# Mutating a nanobody against an aromatic ring hydroxylating enzyme

The target is an aromatic ring hydroxylating enzyme from the Rhizobium/Agrobacterium group: MPNTSEQTDLIKQVRQQLSMVIDPEIGRSVVDMGLIYRIEADQAGDMYISMTTTTKGCPASTFLKEAIQACAASVAGVKSVEVELTYDPPWNPAMMTP

The starting nanobody, numbered sequentially along its chain: DVQLVESGGGLVQPGGSLRLSCVASGFTISKYAMGWVRQAPGKGLEWVSDILVRGFTNYADSVKGRFAISRDNAKNTLYLQMNRLKPEDTAVYYCARHSGEDGGYGDGDFDIAGQGTQVTVSS

Co-folded model of the target and the binder:
């Protein structure tokens, strides 16, 4: 199937930058913890990120959501960022990288 | 069983319109990025459009402004409205589901496609 590397490259750059955002409860990046469920972008650079926390009602959830939004928005080519916090599916430790 | 069934193709004059439908079964369409690809006679597959999980829509330059992708989640159905059709739009059109967790337009990781529906644009 043909694809375009332009939007794939943008999503890869954003996911790479998100590896710098640290979960303050565990001390590991949100990417390594499996907290980033989905990154989508359209042709205009509007971006959507689906994310979770280790537990529902986590006190750090607002901080993480805002940090993820700011980090993604800093990447060249990203015009806007919407971040959604979801617990569907619920996070579990198997989602972490070894 | 996971299945995609396209319909709505046919013969139409240049400048005409068609609406393609794709009914999905065995999965919930709104949980996946979905798209349309086409194959003109003697050519390879060409990406046409997709609609992402969040609802972003993307189009190939050749169809932008003329085609509109949409979905009806209650009917588990994907649509492609094709307006101002040209002879170069003649192709078999396939509905397809993306396999990836992340999505941009044209990523090419479709895991399921339908049987296709023929669109012929001829005077």

Every structure and outcome here is a computed prediction, not a measurement.

## F56→H+N58→Y

Problem: Say we put F56→H+N58→Y into the binder. Predicted gain, loss, or no real change in binding?

Solution: A large loss. F56 lies against target E40, A41, D42, D46, M47 and Y48, while N58 hydrogen-bonds to the target's Q43 backbone. The variant has no reliable pose; a more polar ring or a bulkier neighbour may spoil this fit.

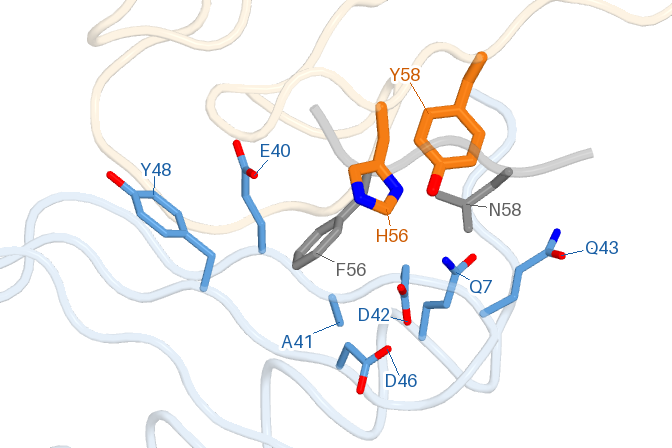
F56→H+N58→Y, with old side chains gray, new ones orange, and target residues including D42, Q43 and Y48 blue. Each close-up shows one of several predicted models, with close polar atoms joined by dashes; the text follows the consensus of the predictions, so the two can differ.

## L52→N+D102→W

Problem: Does L52→N+D102→W leave predicted binding unchanged?

Solution: No, it falls sharply, and no convincing complex forms. Tryptophan cannot replace D102's salt bridge to target R15, though altering L52's contact with target E40 may also matter.

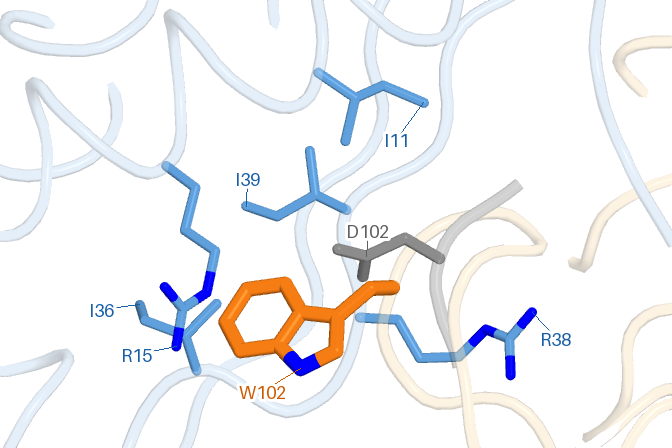
D102→W beside target I11, R15 and I39.

## E101→K+G103→V

Problem: Is the target predicted to be bound less tightly after E101→K+G103→V?

Solution: No, more tightly, so this becomes the current lead. K101 adds packing against target R38 and a backbone hydrogen bond with target I39. V103 keeps its backbone bond to I39 and adds one to target A41. Valine may steady an extended loop, but neither mutation is tested alone.

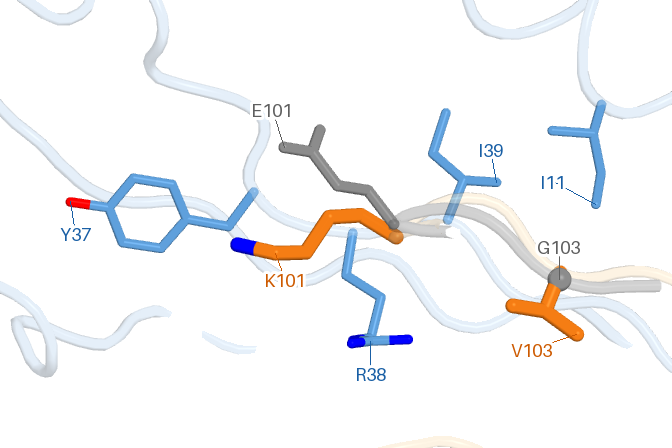
E101→K+G103→V beside target R38 and I39.

## V53→L+D102→E+V103→K+G106→I

Problem: A quick check on this combination: predicted gain, loss, or wash?

Solution: A large loss, with no dependable pose. Glutamate keeps D102's charge but may be too long to engage both target R15 and the I39 backbone. The other mutations could equally be responsible.

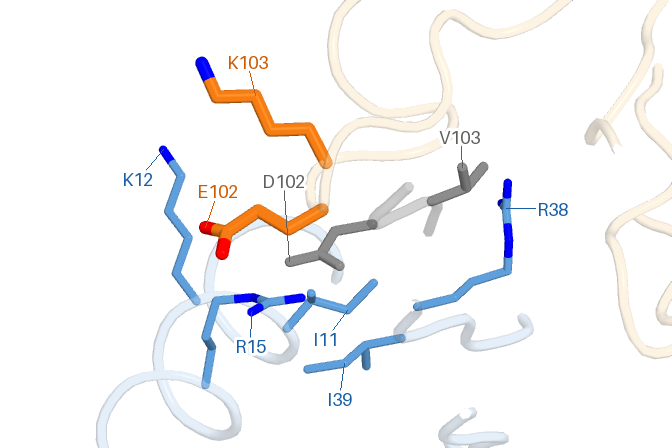
D102→E+V103→K overlaid on the earlier pose, near target R15 and I39.

## N58→Y+K101→Y

Problem: Does N58→Y+K101→Y impair predicted binding?

Solution: Yes, severely. In the current lead, N58 bonds to the target's Q43 backbone and K101 rests against target R38. Without a credible pose, we cannot tell which tyrosine is responsible.

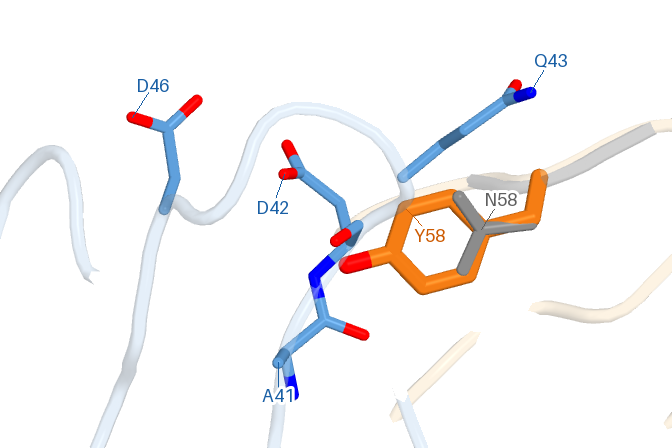
N58→Y overlaid on the earlier pose, near target D42 and Q43.

## L52→N+V103→N+G104→W+Y105→N

Problem: Is this variant likely to gain or lose affinity?

Solution: It is predicted to lose heavily, and its placement is uncertain. The Y105 ring that meets target Q7 and Q43 is gone, and tryptophan may crowd the spot where G104 grazes target I11 and A41.

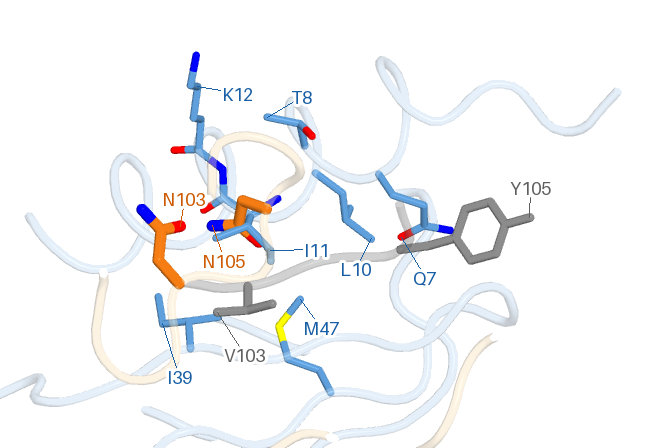
V103→N+Y105→N overlaid on the earlier pose, near target Q7, I11 and I39.

## K101→Y+V103→G+Y105→S+G106→D

Problem: Suppose we make these mutations together. Does predicted binding rise, fall or hold?

Solution: It falls steeply, leaving no trustworthy pose. Glycine may loosen the backbone pairing with target I39 and A41, while serine probably cannot match Y105's packing.

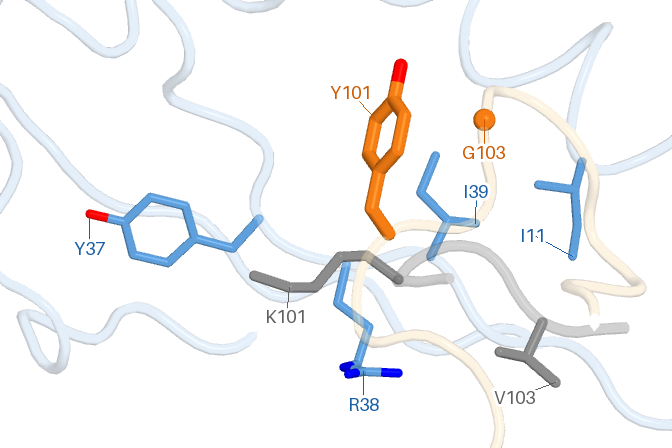
K101→Y+V103→G overlaid on the earlier pose, near target R38 and I39.

## L52→F+R54→L

Problem: Is predicted binding the same after L52→F+R54→L?

Solution: No, it is far weaker, with no settled pose. Leucine cannot form R54's salt bridge to target E82, and phenylalanine may fit poorly against target E40.

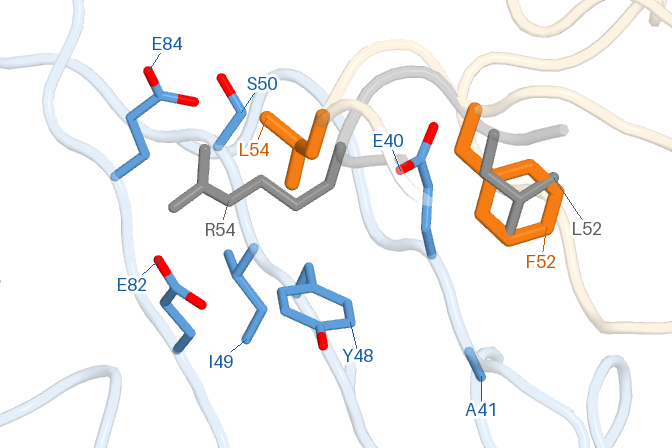
L52→F+R54→L beside target E40, Y48 and E82.

## F56→I+Y105→G

Problem: Should we expect looser binding after F56→I+Y105→G?

Solution: Yes, predicted binding weakens. I56 only brushes target D42, giving up phenylalanine's broad contact, and G105 scarcely reaches target Q7, A41 and Q43. Lost packing at either position could explain the decline.

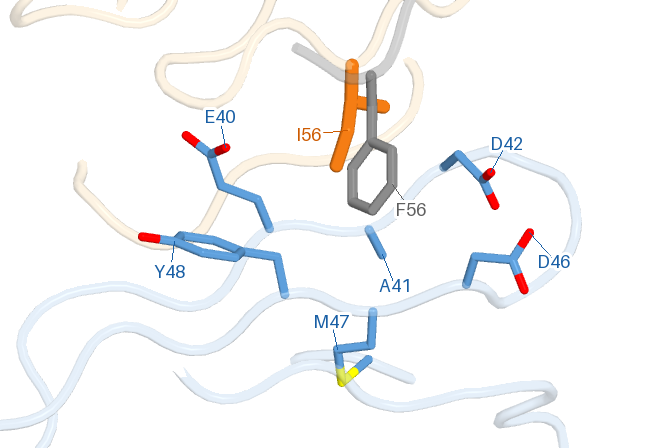
F56→I beside target D42, M47 and Y48.

## K101→Y+G104→I

Problem: What is the prediction for K101→Y+G104→I: gain, loss, or wash?

Solution: A large loss, without a reliable complex. As with tryptophan earlier, isoleucine may lack room near target I11 and A41, or the loop may need glycine's flexibility. The tyrosine's share is unresolved.

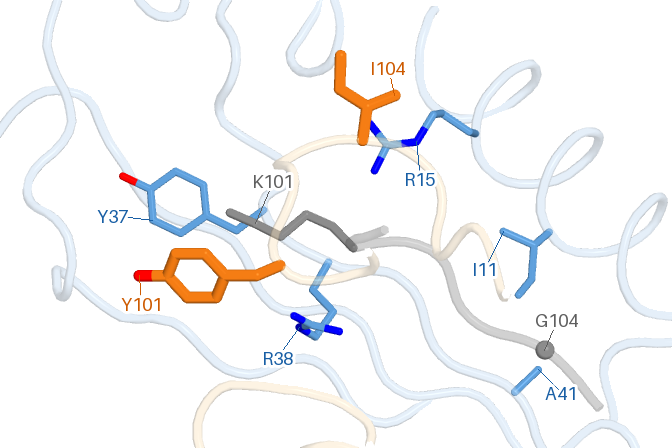
K101→Y+G104→I overlaid on the earlier pose, near target I11, R38 and A41.

## V53→F+K101→Y

Problem: Does V53→F+K101→Y harm modelled binding?

Solution: No, it improves it, and this becomes the current lead. F53 keeps valine's contacts with target R38 and E40 and also reaches target Y48. Y101 leans on R38 but loses lysine's backbone bonds. The larger ring at 53 plausibly helps, and tyrosine at 101 is evidently tolerable here.

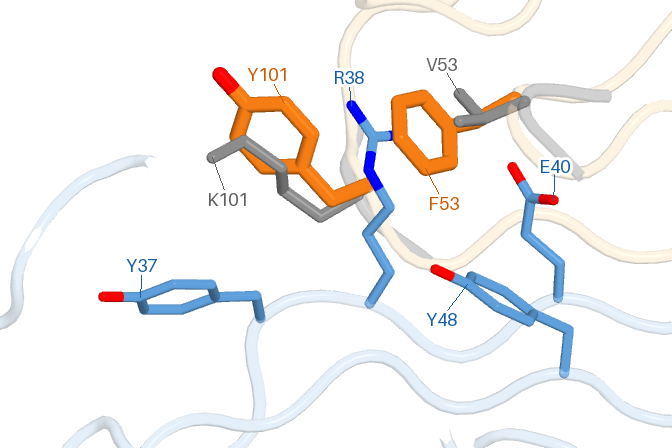
V53→F+K101→Y beside target R38, E40 and Y48.

## R54→F+F56→N+Y101→E+V103→F

Problem: Would you expect this variant to gain or lose affinity?

Solution: A large loss is predicted, with no clear pose. The salt bridge to target E82 and the hydrophobic side chain at binder position 56 both disappear. Any attraction between E101 and target R38 apparently fails to compensate.

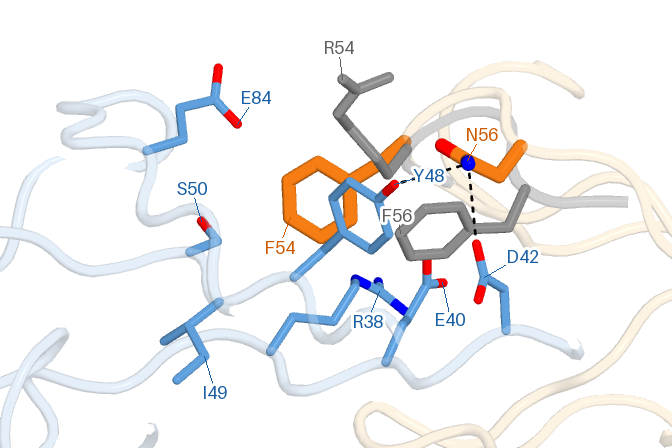
R54→F+F56→N beside target E40, D42 and Y48.

## R54→S+F56→L+Y101→K+F110→Y

Problem: Say we introduce this set. Predicted gain, loss, or no real change?

Solution: A gain, making this the current lead. S54 gives up the salt bridge to target E82 but adds a hydrogen bond to target E40, which may suit its short hydroxyl. L56 still covers target A41, D42, D46 and M47. K101 contacts target R38 despite their like charges, and Y110 makes no lasting contact. No single mutation can claim the credit.

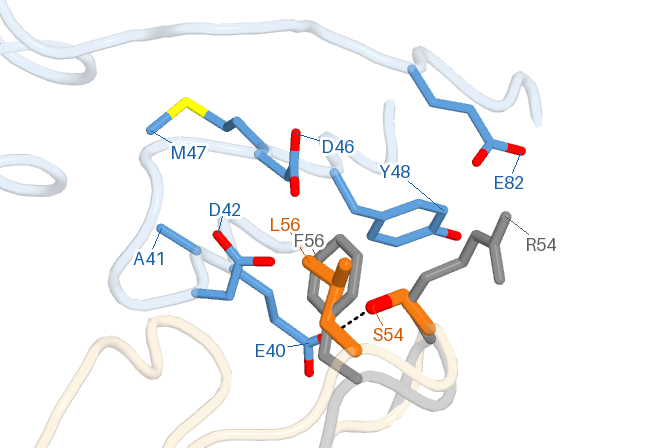
R54→S+F56→L beside target E40, D42 and E82.

## F53→Y+D102→S

Problem: Does F53→Y+D102→S leave computed binding unchanged?

Solution: No, it drops. Y53 keeps phenylalanine's contacts, whereas S102 trades the salt bridge with target R15 for a hydrogen bond and no longer bonds to the target's I39 backbone. Losing aspartate is the likelier cause.

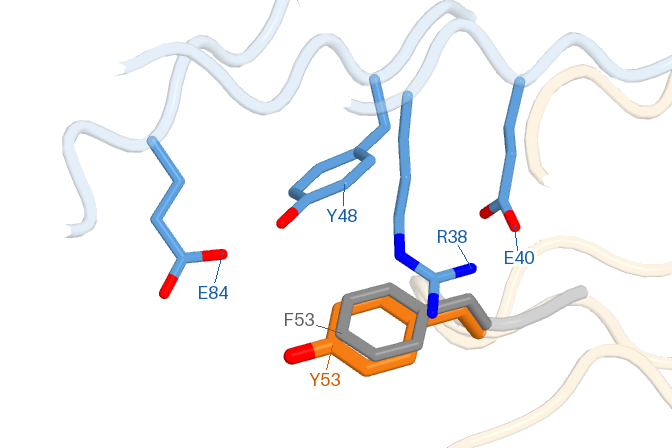
F53→Y beside target R38, E40 and Y48.

## L52→Y+D102→I

Problem: Is the target predicted to be held less tightly after L52→Y+D102→I?

Solution: Yes, less tightly. Y52 still meets target E40. I102 lies against target R15 and I39 but loses aspartate's polar bonds, and new contacts from binder L56, K101 and V103 seem insufficient to offset that.

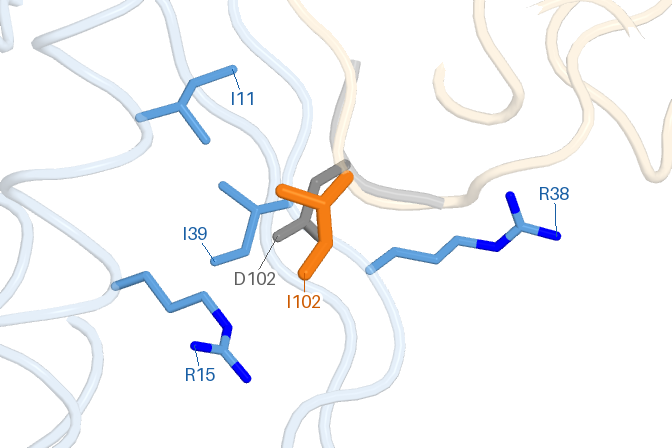
D102→I beside target I11, R15 and I39.

## S54→R+V103→G

Problem: Check S54→R+V103→G: predicted gain, loss, or wash?

Solution: A large loss, with no convincing pose. Serine's extra bond to target E40 and valine's backbone restraint may both matter. Yet the starting design docks with R54 and G103, so contacts do not fully explain this.

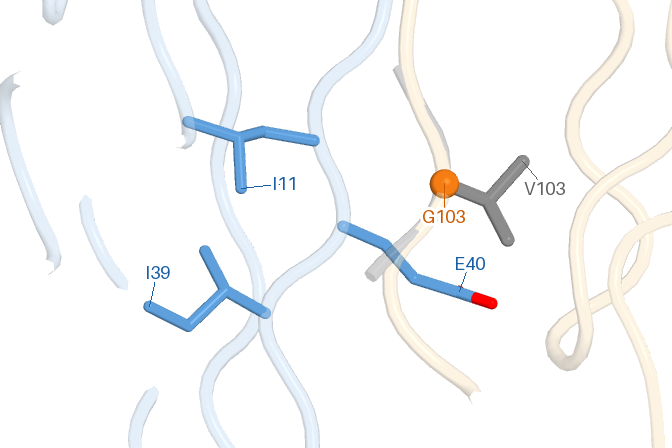
V103→G beside target I11, I39 and E40.

## A33→K+L52→M+S54→R+L56→F

Problem: Do these mutations impair predicted binding?

Solution: Yes, greatly, and no dependable complex emerges. R54 and F56 both appear in earlier leads, so suspicion falls on K33 or M52, whose longer side chains may crowd target E40.

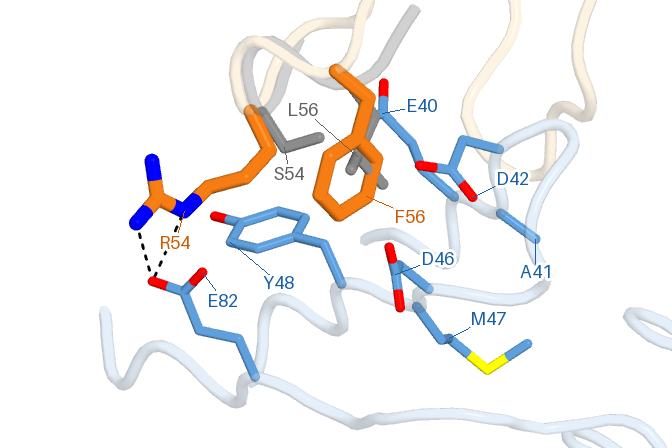
S54→R+L56→F beside target E40, Y48 and E82.

## What the predictions favor

The best design carries V53→F+R54→S+F56→L+E101→K+G103→V+F110→Y. It has a confidently modelled interface and is predicted to bind far better than the start.

Its sequence: DVQLVESGGGLVQPGGSLRLSCVASGFTISKYAMGWVRQAPGKGLEWVSDILFSGLTNYADSVKGRFAISRDNAKNTLYLQMNRLKPEDTAVYYCARHSGKDVGYGDGDYDIAGQGTQVTVSS

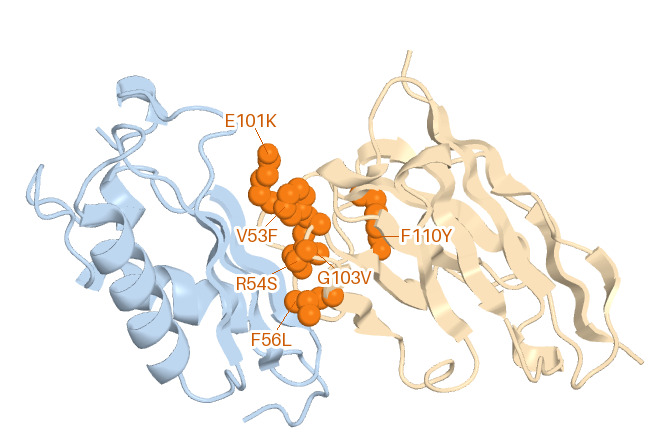
The final complex, with the target pale blue, the binder pale orange, and side chains that differ from the start as orange spheres.

The predictions favor a binder that grips the target strand from R38 to D42 with two loops. In one, they favor leucine at 52, phenylalanine at 53 against target R38 and Y48, and serine at 54 bonding to target E40. Leucine or phenylalanine at 56 provides broad packing, and asparagine at 58 bonds to the target backbone.

In the other loop, they favor aspartate at 102 facing target R15, valine at 103 for backbone pairing, glycine at 104, and tyrosine at 105 against target Q7 and Q43. Position 101 accepts lysine or, in some settings, tyrosine.

They disfavor replacing binder L52, N58, D102, G104 or Y105. Every variant that does so fares worse, although always alongside other mutations, so each individual preference remains an inference.